# Sequence changes in a minibinder for baseplate assembly protein W

The target is baseplate assembly protein W.

Target sequence: MNRYTGETLKNESDHIKQSIADILLTPVGSRIQRREYGSLIPMLIDRPISHTLLLQLAACAVTAINRWEPRVQITQFKPELVEGGIVASYVARSRKDNQEMRNEKLFLGHKQ

Starting binder sequence: HLSEHEKRTAEIFYNILVNVFRKLIKESEKEEIKQALLEVLANEDLEEFYKVAIRKFIKENLQ

Predicted structure:
């Protein structure tokens, strides 16, 4: 980490955000070298849209992120139904320095 | 023995579920939600402290 420029912190935050997206959007079983990696979200998003689906998505998302992205602790996760599908916003806190990372409108999948 | 990390993780997880539940859910949907969470509990890879948190959520919010 280069604390004089902050450059490493910015790059680490971007890498963590990409990692979270990869975790949520990678179907469990789809990676040859690590079949447990990913989440159940791609399978769940194919189901009929309902309030119960959004709660299932939140439970599955938070557990998958905590399992596969150890550099952060998820503190908020808010799935929403939008016109083109389902999006989520989240807040994650870095375990190293307690800095918050936020993402809004992460696309989880579209209505079929 | 749950570590302090696991206890904090379970508490945060529980609060996230409450947040989603209160924004989306009408009283009439409680049984459907209970069944959906029972499906999540059937996940064999889920750590026990998450399962404890889900069971607590069902008991406290989905009577």

Every structure and binding effect described here is a computed prediction, not a measurement.

Mutant 1. E39R, in the binder's second helix, is predicted to diminish binding sharply relative to the starting design, which serves as the baseline. The original glutamate forms a salt bridge with target R47 and a hydrogen bond with target Q56. With arginine, the binder cannot be placed reliably on the target. A likely cause is that an attractive charge pair becomes two positive charges facing each other.

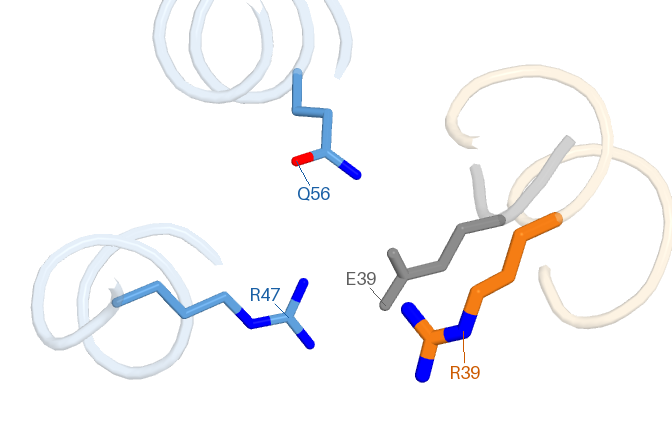
E39R beside target R47 and Q56, with the old side chain in gray, the new one in orange and target residues in blue. Throughout, dashed lines are the polar contacts of just the one model drawn; the description keeps to bonds found in a majority of the models.

Mutant 2. L24Y, at the end of the binder's first helix, is predicted to boost binding greatly. Leucine rests against target H51 and L54, with a backbone hydrogen bond to H51. Tyrosine keeps all of this and adds a hydrogen bond to the backbone of target P79, while binder I33 gains contact with target L55. The ring probably does leucine's packing job while the hydroxyl reaches a polar partner that leucine cannot use. This mutant becomes the baseline.

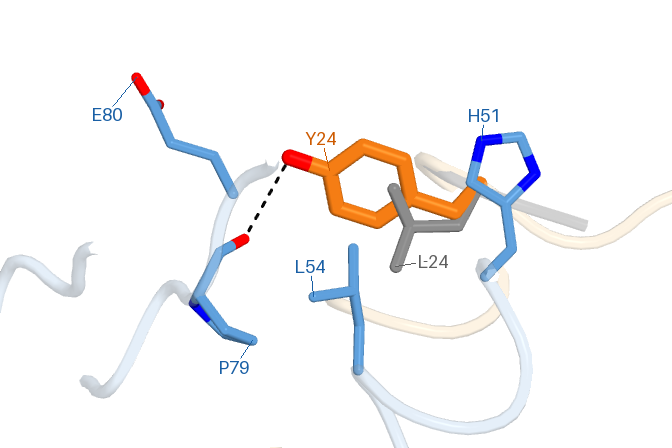
L24Y with target H51, L54, P79 and E80.

Mutant 3. For K23E, in the binder's first helix, the predicted effect is neutral. Lysine only grazes target E80, whereas glutamate forms a salt bridge with target K78. Charge pairs near water often earn little more than they cost in lost hydration, which may apply here. The baseline keeps K23.

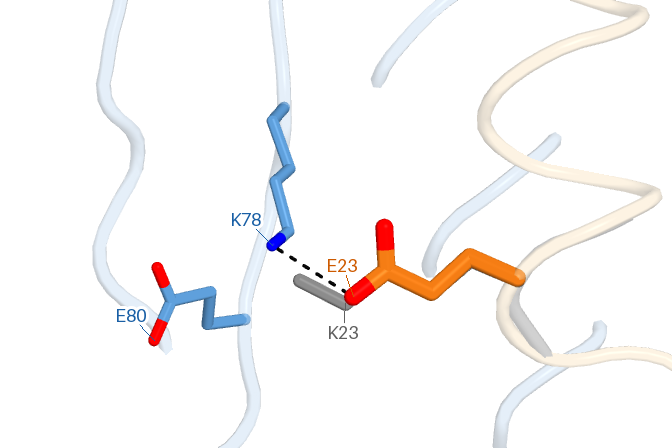
K23E near target K78 and E80.

Mutant 4. E29L, early in the binder's second helix, is predicted to be strongly deleterious. The glutamate makes only glancing contact with target H51 and T52, yet leucine leaves the binder without a dependable modelled position. Such faint contacts do not explain so large a loss. The mutation is dropped.

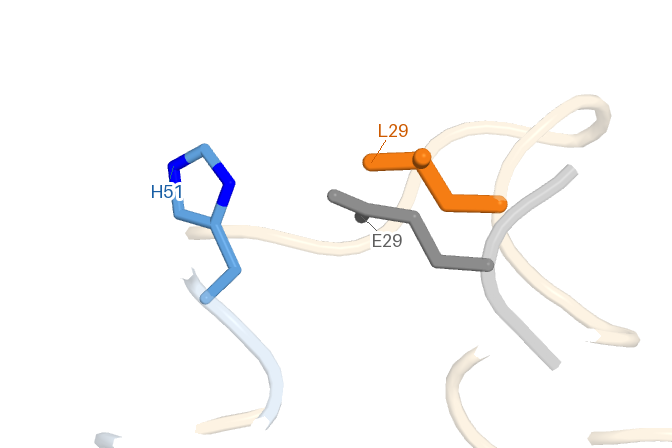
E29L next to target H51.

Mutant 5. E39D is predicted to diminish binding. Aspartate keeps the negative charge but holds neither the salt bridge to target R47 nor the hydrogen bond to target Q56. Binder A36 also loses its backbone hydrogen bond to Q56, although binder E29 gains a hydrogen bond to target H51. Aspartate is one methylene shorter than glutamate, so together with E39R this suggests that the position needs both charge and reach. The baseline retains E39.

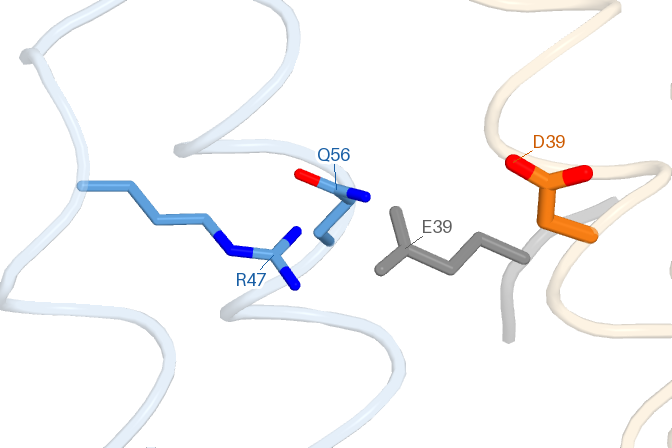
E39D with target R47 and Q56.

Mutant 6. F13L, midway along the binder's first helix, is predicted to diminish binding steeply. Phenylalanine spreads across target A59, V62 and T63, while leucine reaches only V62. Contacts appear elsewhere, from binder T9, L37 and D45 to target N66, L55 and R67 respectively, but they do not compensate. The smaller side chain seems to leave too much of the target helix uncovered, and F13 stays.

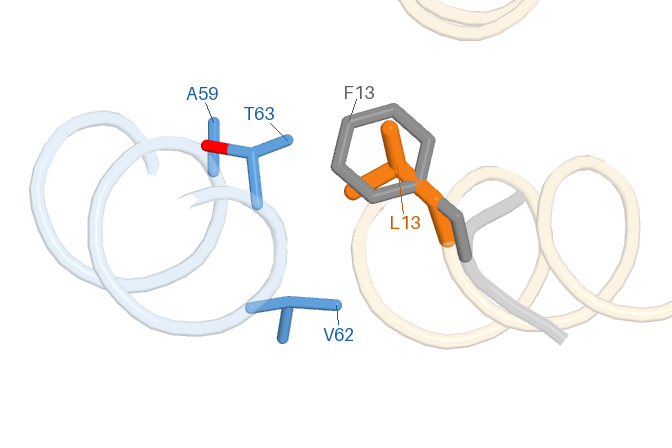
F13L against target A59, V62 and T63.

Mutant 7. D45E, in the loop between the binder's second and third helices, leaves predicted binding about the same. Aspartate just brushes target R67, and the longer glutamate makes a salt bridge with it. As with K23E, a new charge pair brings no clear reward, perhaps because holding a flexible side chain in place has its own cost. The baseline is unchanged.

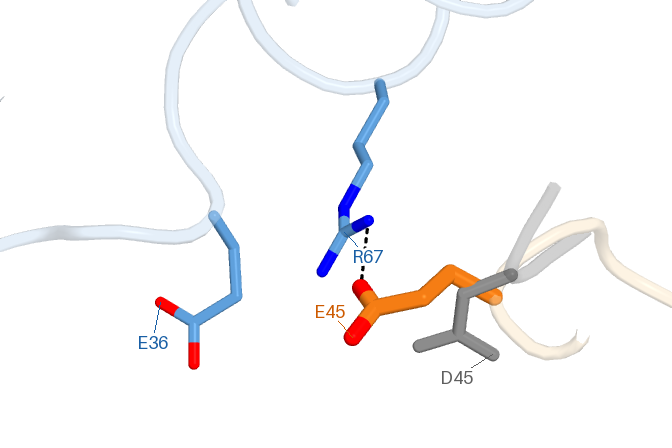
D45E near target E36 and R67.

Mutant 8. I16P, within the binder's first helix, is predicted to be highly deleterious. Isoleucine nestles against V62 on the target's helix and Q76 and F77 on its neighboring strand. No trustworthy complex emerges with proline. Proline lacks the backbone hydrogen that a helix relies on, so it probably distorts this helix as well as removing central packing. It is not carried forward.

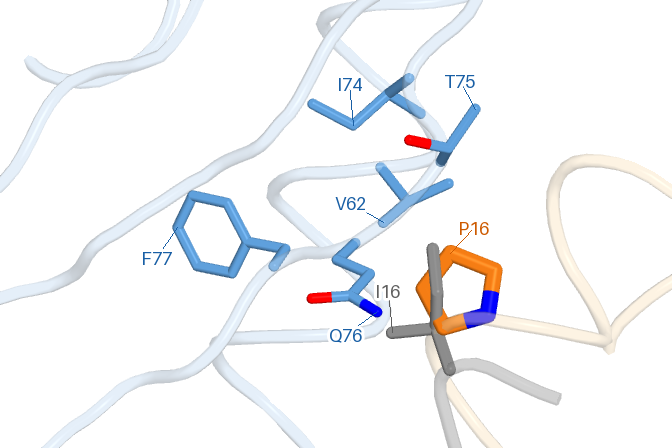
I16P among target V62, I74, T75, Q76 and F77.

Mutant 9. L17Q, one step further along the same binder helix, is predicted to diminish binding severely. Leucine lies against target L55 and A59, both nonpolar, and with glutamine the binder's placement becomes uncertain. A plausible reading is that the polar amide would have to shed water on a patch whose side chains offer no hydrogen bonds in return. L17 remains in the baseline.

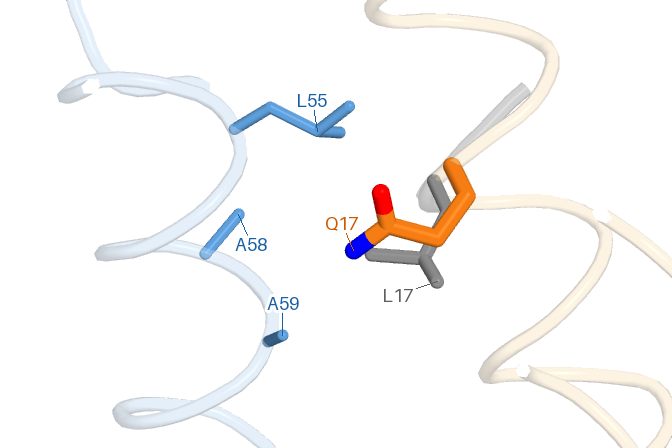
L17Q, laid onto the earlier design's pose, with target L55, A58 and A59.

Mutant 10. Y50D, in the binder's third helix, is predicted to be beneficial. Tyrosine touches target T63 and hydrogen-bonds to target N66; aspartate does both and also packs against N66. Elsewhere, binder F21 and L37 replace L17 and F57 as partners of target L55, and binder T9 settles against target Q73. The shorter side chain may let the binder seat itself better, though the local change cannot be separated from these wider shifts. The baseline now carries L24Y/Y50D.

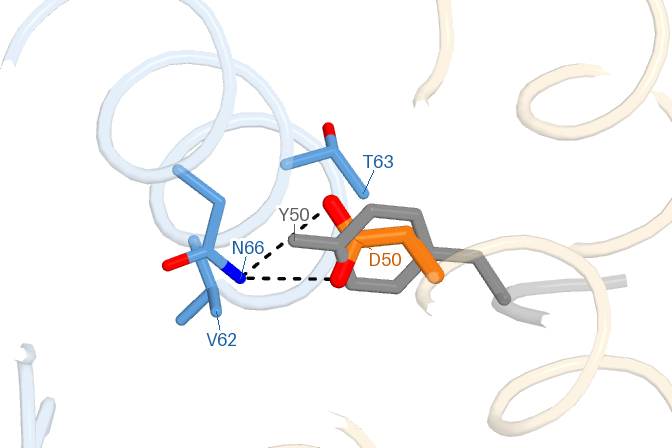
Y50D with target V62, T63 and N66.

Mutant 11. With F13Y, the predicted effect is strongly deleterious. Tyrosine still packs against target A59 and V62, and it adds hydrogen bonds to target T63 and the backbone of A59, but it gives up phenylalanine's packing on T63. Binder I16 gains target I74, while binder T9, D45 and E47 lose their packing against target Q73, E36 and R67 respectively. Making room for the hydroxyl may shift the binder unfavorably. Taken with F13L, this points to a site closely matched to phenylalanine, which the baseline keeps.

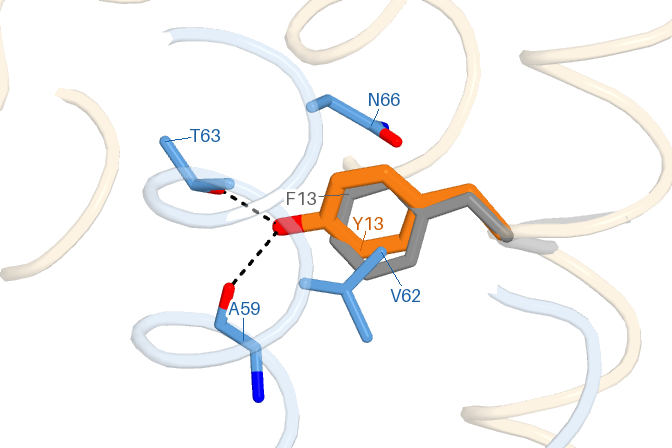
F13Y against target A59, V62, T63 and N66.

Mutant 12. E29Y is predicted to diminish binding. Where glutamate skims target H51 and T52, tyrosine skims only T52, so the contacts again explain little. Since leucine and tyrosine both fare worse, the negative charge may matter, possibly because acidic residues stabilize the start of a helix. The binder keeps E29.

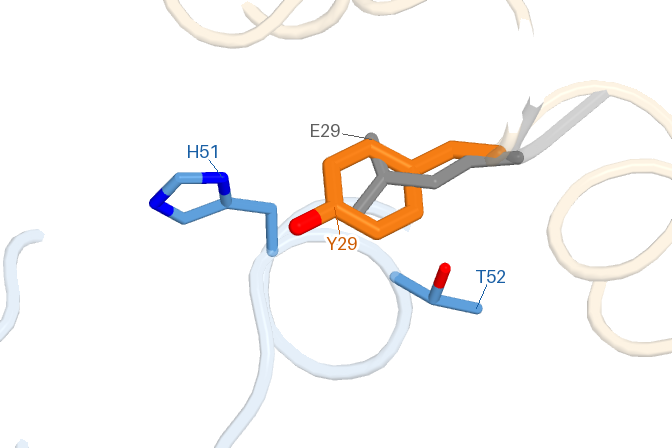
E29Y near target H51 and T52.

Mutant 13. Y24W is predicted to be deleterious. Tryptophan preserves the contacts with target H51 and L54 and leans on target P79, but it loses tyrosine's hydrogen bond to the P79 backbone. Binder V20 also parts from P79, and binder F21 and L37 from target L55. Leucine and tryptophan both lack that hydrogen bond and both trail tyrosine, which suggests that the hydroxyl counts for more than bulk. Y24 stays.

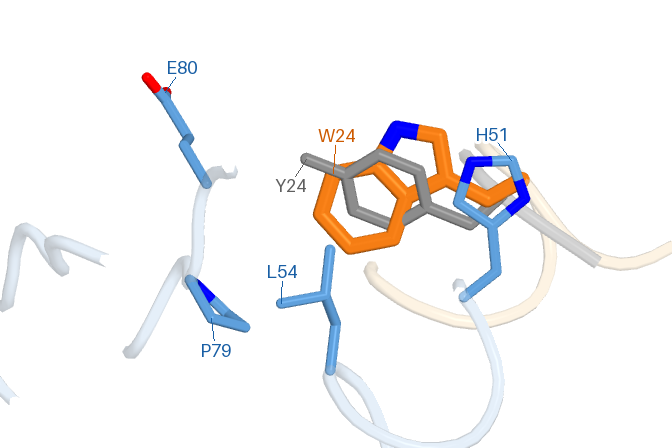
Y24W with target H51, L54, P79 and E80.

Mutant 14. A36S, in the binder's second helix, is predicted to be neutral. Like alanine, serine sits against target Q56 and keeps the backbone hydrogen bond to it, although nearby binder E32 loses its hydrogen bond to target T52. The site appears to accept either small side chain, and the added hydroxyl finds no new target partner. The baseline keeps alanine.

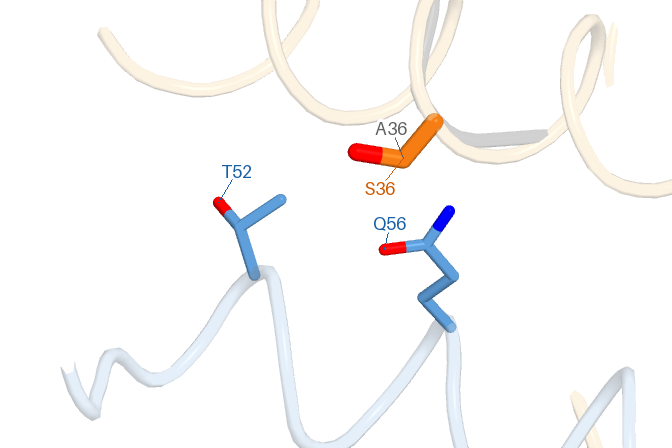
A36S beside target T52 and Q56.

Mutant 15. H5E, near the start of the binder's first helix, has no appreciable predicted effect on binding. Histidine's hydrogen bond to target R95 gives way to a salt bridge with the same residue. One polar contact at the edge of the interface seems to be worth about as much as the other, and the mutation is not kept.

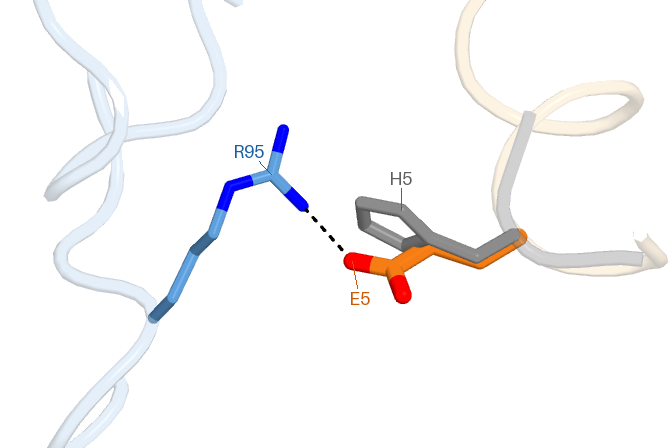
H5E next to target R95.

Mutant 16. L46Y, in the loop before the binder's third helix, is predicted to diminish binding drastically. Leucine tucks against target T63, whereas tyrosine makes no lasting contact with the target. Binder L17 and F57 regain target L55, but E32, L37 and V40 in the binder's second helix lose their respective interactions with target T52, L55 and A59. The larger ring probably cannot fit where leucine does, unsettling the adjoining helix. The baseline stands.

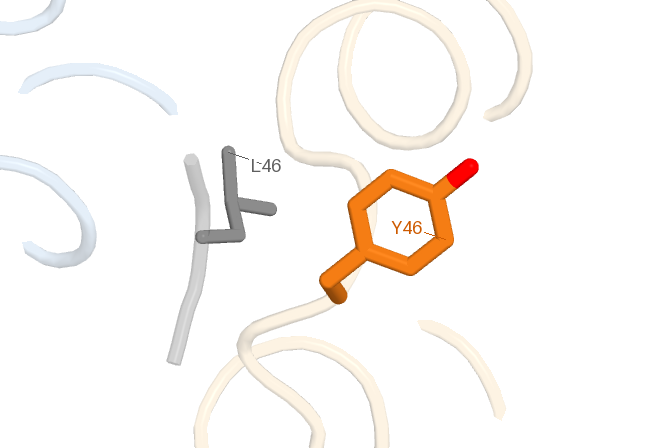
L46Y, with the old binder laid onto the new pose and no target residue close enough to be drawn.

The best design of the series is L24Y/Y50D, which is predicted to bind far better than the starting design.

Final binder sequence: HLSEHEKRTAEIFYNILVNVFRKYIKESEKEEIKQALLEVLANEDLEEFDKVAIRKFIKENLQ

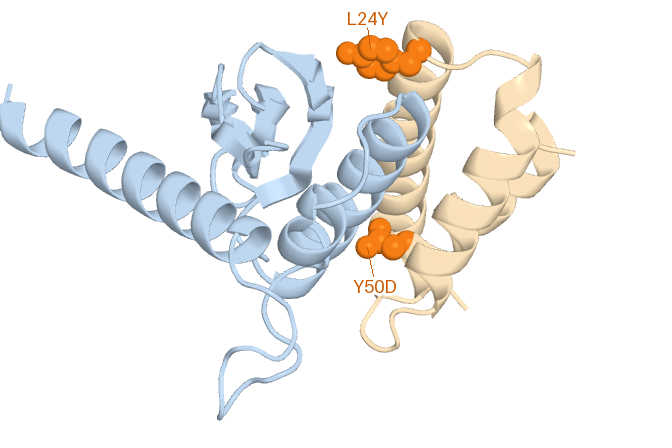
The whole final complex, with the target in pale blue, the binder in pale orange and the side chains of L24Y/Y50D as orange spheres.

The predictions favor a binder whose first helix lays a closely fitted nonpolar face across the target's helix and neighboring strand. That means phenylalanine at binder position 13 for target A59, V62 and T63, and helix-compatible hydrophobic residues at 16 and 17. At binder position 24, they favor tyrosine, which both packs against target H51 and L54 and hydrogen-bonds to the backbone of target P79.

Around that core, the predictions favor glutamate at binder position 39, long enough to reach target R47 and Q56, along with leucine at 46 and aspartate over tyrosine at 50, near target T63 and N66. Glutamate is also preferred at binder position 29, for reasons the contacts leave unclear. Binder positions 5, 23, 36 and 45 tolerate the substitutions tried, and added salt bridges at 5, 23 and 45 bring no clear predicted gain. The changes to avoid in the binder are proline or a polar side chain in the first helix's nonpolar face, a smaller or hydroxyl-bearing residue at 13, extra bulk at 24 or 46, and a reversed charge or shorter reach at 39.